# Mutating a minibinder against a YubB ferredoxin-like protein

The target is a YubB ferredoxin-like domain-containing protein from the Terrabacteria group.

Target sequence: MGYYVRIEETASNFKIKKENFERGYEIVCDLNRHDYLKHGGKFGGDPTPKPADSKSCAGNPDVWFSWMPWNYDELCGNLVEVLEMVGFGVEFDDAGNISGLSYDDKTGCEETFLNALKPVIEEGSYLTWAGEEGGEWGMVF

Starting binder: NLDPDTIILTVDLDGNGKILIYDSNGNLIEEEEAVEDETRKERVIRILRIVLARFPGYSIRWRVENGILIITLTPN

All structures here are computed, and the effects on binding estimated from them have not been tested by experiment.

## The binder's first helix and fourth strand

Round 1. What does D5N/L52K/I60V do to the starting design?

Prediction: It scores below the start, which remains the parent. Originally, binder helix residue Leu52 and strand residue Ile60 both touch target Val140, while loop residue Asp5 has no steady contact. The variant cannot be placed reliably. Less hydrophobic cover for Val140 may matter, but the three effects cannot be separated.

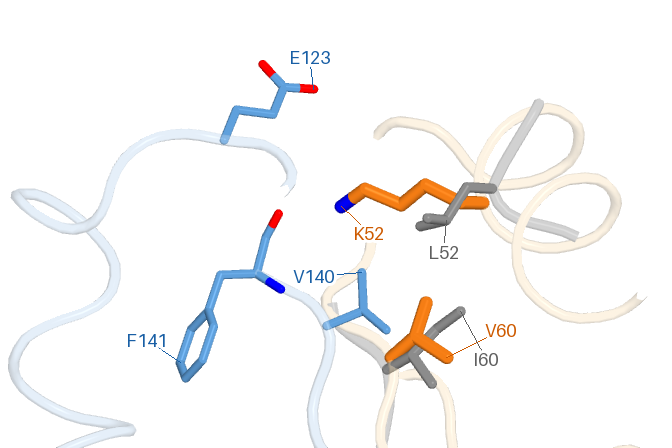
I60V and L52K near target Val140 and Phe141, with old side chains gray, new ones orange and target residues blue. These views use one predicted model apiece and draw its polar contacts as dashes; the text counts only contacts that most of the models share.

Round 2. How does R49F, in the helix, fare?

Prediction: Predicted affinity increases greatly, and this becomes the parent. Binder Arg49 has no lasting partner, whereas phenylalanine lies against target Gly124, Tyr126 and Val140. Binder Ile45 also gains contact with Tyr126, and Leu48 with Val140. A flat, nonpolar ring probably suits the surface left open by glycine's missing side chain.

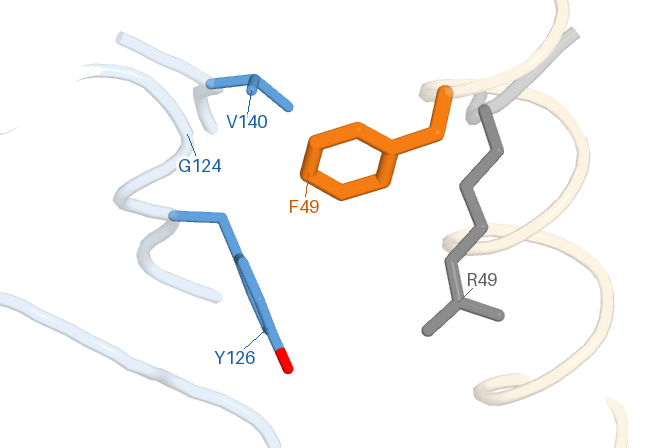
R49F beside target Gly124, Tyr126 and Val140.

Round 3. What comes of L48A/A53D/Y58F?

Prediction: The variant scores above the parent, and all three mutations carry forward. Binder Ala48 only grazes target Val140, where leucine rested against it. Helix position 53 and strand position 58 have no steady contact before or after, so the contacts do not explain the gain.

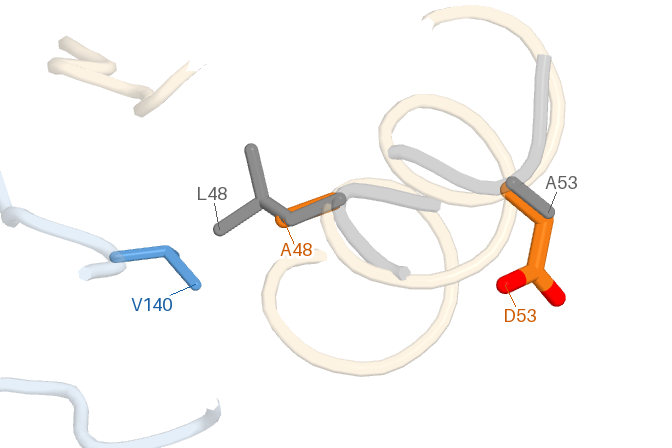
L48A and A53D, shown with target Val140.

Round 4. Where does K41T/F49Q/L52K, all in the helix, leave the design?

Prediction: It scores about level with the parent, which is kept. Binder Thr41 gives up lysine's salt bridge to target Glu8 and its packing against Ala11 and Thr128, and Gln49 merely brushes Gly124 and Val140. Binder Lys52 keeps contact with Val140 and adds a hydrogen bond to the backbone of target Phe141. That bond might offset the losses, though no single mutation is isolated.

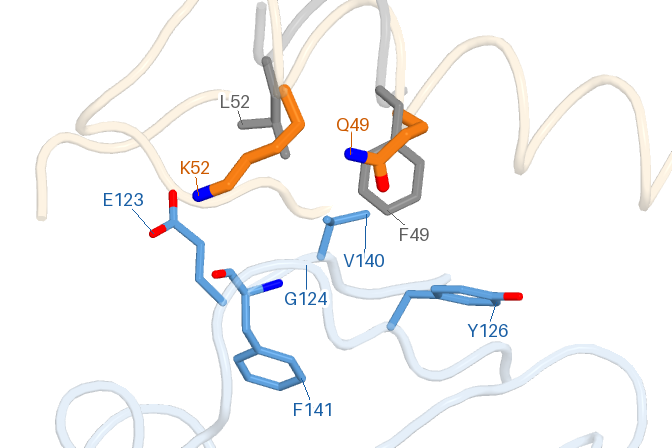
F49Q and L52K near target Gly124, Tyr126, Val140 and Phe141.

## The helix face opposite target Tyr126

Round 5. What happens with I45W?

Prediction: Predicted affinity decreases sharply. The parent's Ile45 sits against target Ala11 and Tyr126, but with tryptophan no dependable binding arrangement emerges. The double ring may be too bulky for this space.

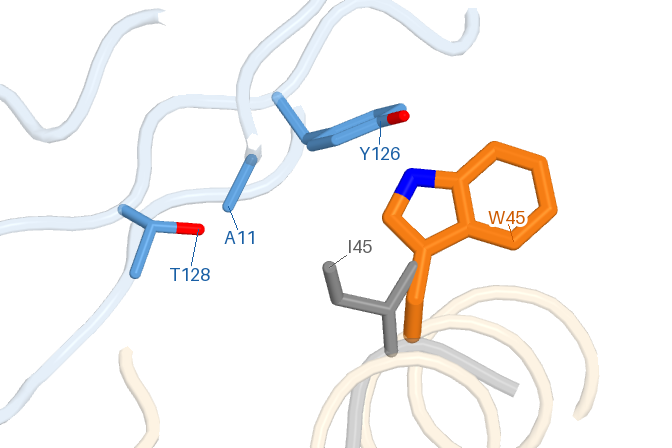
I45W with target Ala11, Tyr126 and Thr128.

Round 6. And I45R, at the same position?

Prediction: This too scores far below the parent. Binder Arg45 touches target Tyr126 and hydrogen bonds to it, but the Ala11 contact disappears, and binder Lys41 leaves target Thr128. Both replacements suggest that the site prefers a compact, nonpolar side chain.

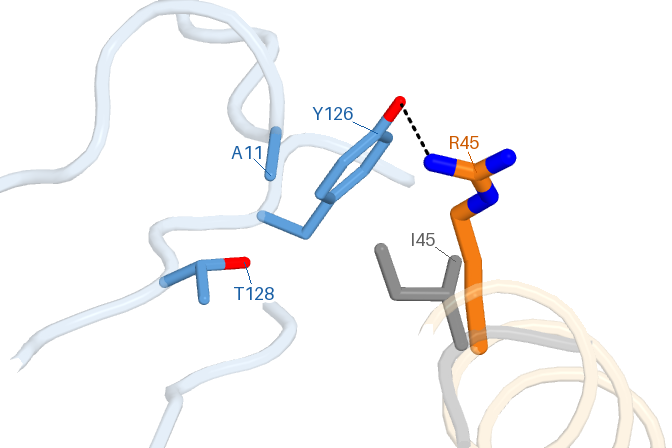
I45R with target Ala11, Tyr126 and Thr128.

Round 7. What is the effect of F49L?

Prediction: Predicted affinity decreases, so binder Phe49 stays. Leucine hardly reaches target Gly124, Tyr126 and Val140, all of which the ring covers. Being hydrophobic is apparently not enough without the right reach and shape.

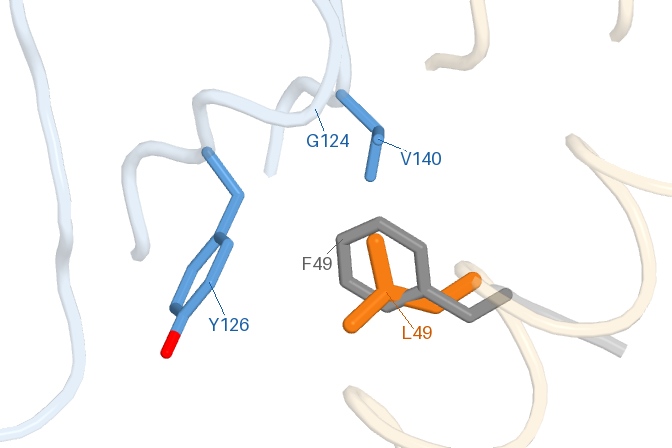
F49L opposite target Gly124, Tyr126 and Val140.

## The pairing strand and its surroundings

Round 8. How does K41R/I60Y/R61E, spanning helix and strand, compare?

Prediction: It scores far below the parent. In the parent, binder Lys41 and Arg61 form salt bridges with target Glu8 and Glu111 respectively, and Ile60 lies on Val140. The variant has no trustworthy modelled placement. Binder Glu61 could repel target Glu111, although the other two mutations may also contribute.

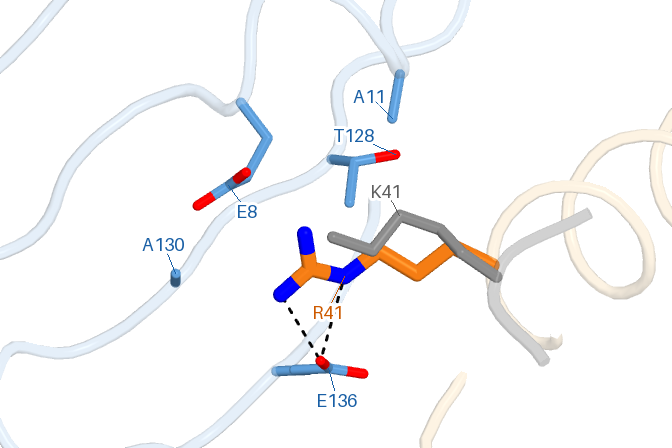
K41R near target Glu8, Ala11, Thr128 and Glu136.

Round 9. What follows from W62R, in the strand?

Prediction: A large decrease in predicted affinity. Binder Trp62 spreads across target Thr128, Glu136, Trp137 and Gly138, and its backbone hydrogen bonds to that of Gly138. With arginine, the binder's position becomes uncertain. A flexible, charged chain probably cannot replace the broad ring that supports this strand pairing.

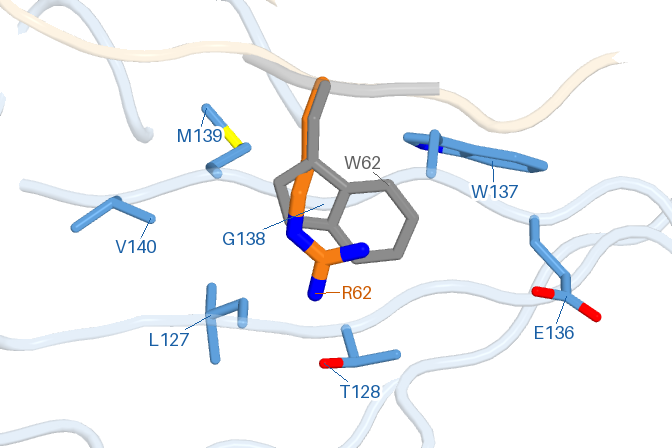
W62R laid onto the parent's pose, with target Thr128, Glu136, Trp137 and Gly138.

Round 10. What about S59D, earlier in the strand?

Prediction: It scores above the parent and takes its place. Binder Ser59 touches and hydrogen bonds to target Lys118, whereas aspartate rests against Asn115. Lys118 now hydrogen bonds to the backbone of binder Phe58, while binder Ala48 gains contact with target Val140, and Leu52 with Phe141. The benefit may come from this wider resettling, since Asp59 forms no salt bridge.

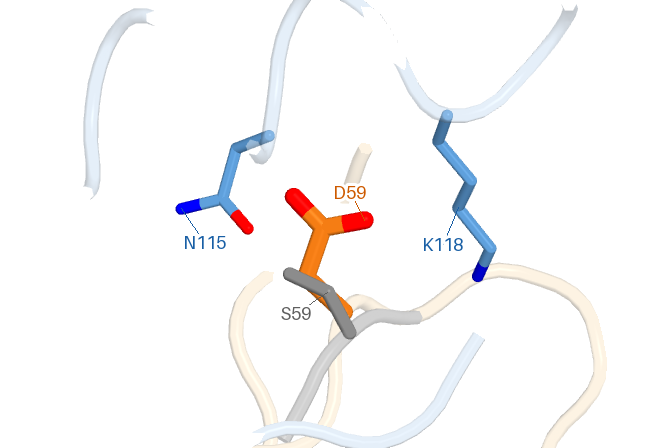
S59D near target Asn115 and Lys118, with the old binder laid onto the new pose.

## The helix and its neighbors around target Val140

Round 11. How does the design respond to F49W?

Prediction: Predicted affinity decreases steeply. Binder Trp49 retains target Gly124 but loses phenylalanine's contacts with Tyr126 and Val140, and binder Leu52 parts from target Phe141. The larger ring seems unable to lie in the same space, so it touches less of the target.

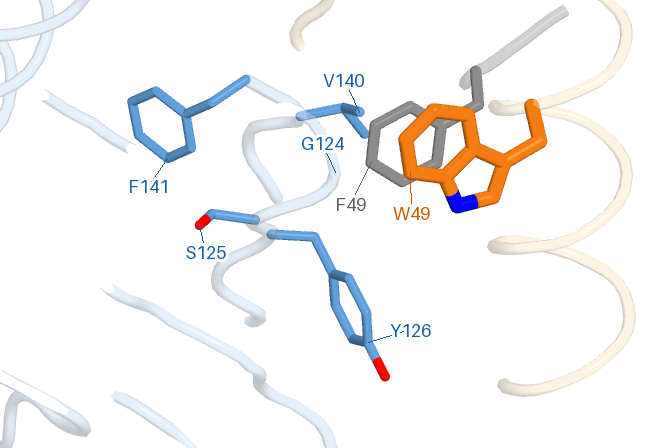
F49W with target Gly124, Tyr126, Val140 and Phe141.

Round 12. What results from K41E/F49H/I60F?

Prediction: The combination scores far below the parent. Binder Glu41 trades lysine's salt bridges to target Glu8 and Glu136 for contact with Ala11 and a hydrogen bond to Tyr126, while binder Arg40 pairs with Glu136. Binder Phe60 preserves isoleucine's contacts with target Val140, but His49 has no steady partner and Leu52 loses Val140 and Phe141. Charge reversal and lost helix packing are both plausible causes.

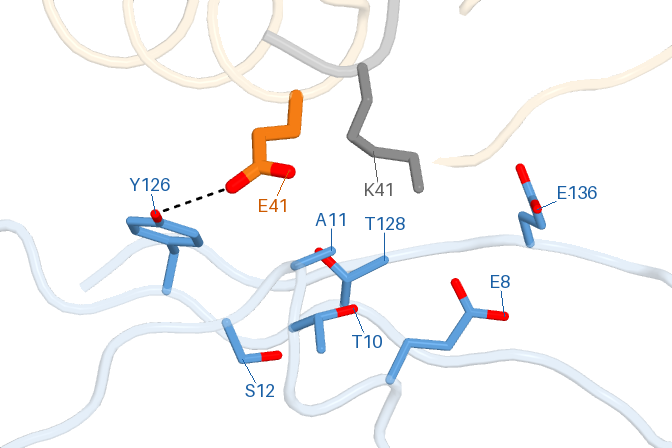
K41E among target Glu8, Ala11, Tyr126 and Glu136.

## Across from target Glu111, Asn115 and Lys118

Round 13. What does R61Q do in the strand?

Prediction: Predicted affinity decreases greatly. Binder Arg61 bridges to target Glu111 and lies against Trp137, while neutral glutamine does neither and touches Met139 instead. Binder Ala48 and Leu52 also lose their target contacts, and a new salt bridge from binder Arg40 to target Glu136 does not compensate. Arginine's charge and length probably help seat the whole binder.

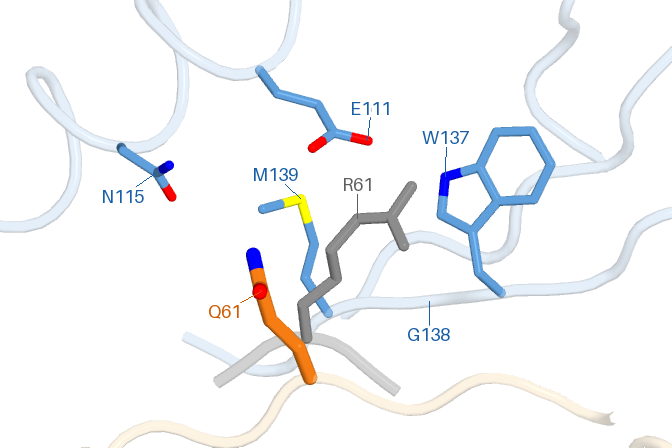
R61Q near target Glu111, Trp137 and Met139.

Round 14. Where does D59E, one carbon longer, land?

Prediction: It scores far below the parent. Binder Glu59 leaves target Asn115 for a salt bridge with Lys118. Binder Arg40 replaces Lys41 as the partner of target Glu136, and although Ile45 gains target Ala11, both Ala48 and Leu52 lose Val140. The new charge pair may draw the binder away from better packing.

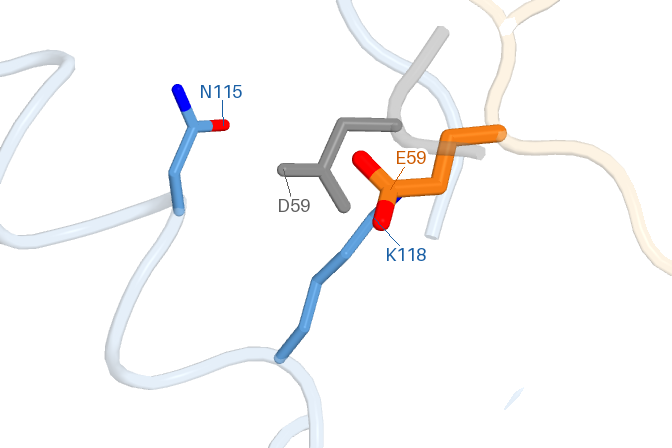
D59E beside target Asn115 and Lys118.

Round 15. And if the mutation is D59Q?

Prediction: Predicted affinity is essentially unchanged, and the parent stays. Binder Gln59 keeps the contact with target Asn115, and binder Asn76 adds a hydrogen bond to target Lys118. Glutamine is neutral and as long as glutamate, so neither charge nor length alone accounts for this position. The two higher-scoring residues both touch Asn115.

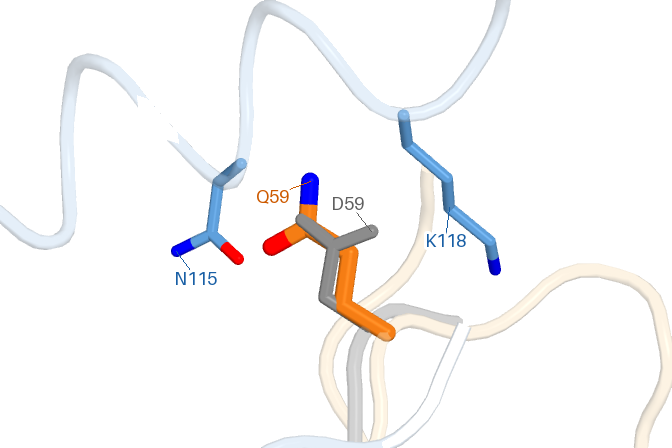
D59Q beside target Asn115 and Lys118.

Round 16. How does F49Y/L52I/R61Y turn out?

Prediction: It scores far below the parent, which is retained. The mutations alter binder Phe49 and Leu52, both on target Val140, and remove Arg61, the partner of target Glu111. No convincing complex is modelled. Losing arginine is costly in round 13 and could be here, but the helix mutations cannot be judged separately.

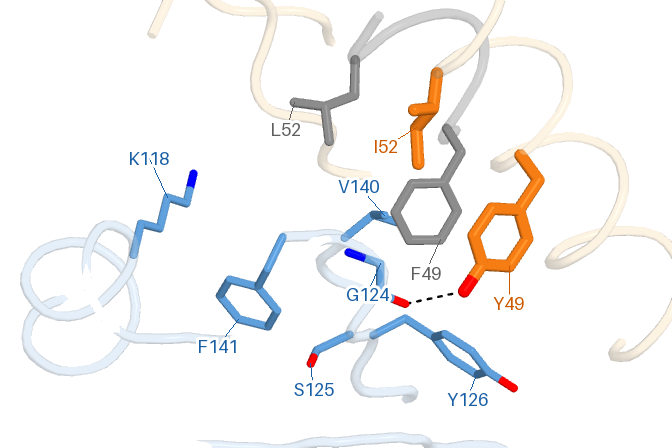
F49Y and L52I near target Gly124, Tyr126, Val140 and Phe141.

## What the target wants from a binder

The best design comes from round 10 and carries L48A/R49F/A53D/Y58F/S59D. It scores far above the start, and its interface is modelled with confidence.

Final binder: NLDPDTIILTVDLDGNGKILIYDSNGNLIEEEEAVEDETRKERVIRIAFIVLDRFPGFDIRWRVENGILIITLTPN

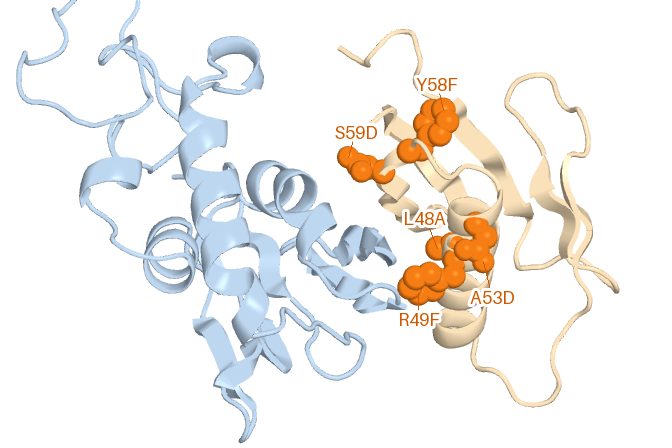
The final complex, with the target pale blue, the binder pale orange and side chains that differ from the start as orange spheres.

The predictions favor a binder strand whose residues 60, 62 and 64 pair through the backbone with target Val140, Gly138 and Glu136. On that strand they favor a broad tryptophan at 62, arginine at 61 to reach target Glu111 and Trp137, and aspartate or glutamine at 59 against target Asn115.

On the binder's helix, they favor compact, nonpolar isoleucine at 45 against target Tyr126, and phenylalanine at 49 across Gly124, Tyr126 and Val140. Binder Lys41 meets target Glu8 and Glu136, and Leu52 covers Val140 and Phe141. The evidence for those two is weaker, because they change only in combinations, and one that replaces both, along with Phe49, scores level with its parent.

The models argue against tryptophan or arginine at binder position 45, leucine or tryptophan at 49, glutamate at 59, glutamine at 61 and arginine at 62. They also disfavor adding a hydrogen bond or salt bridge when it costs the helix its close packing on the target.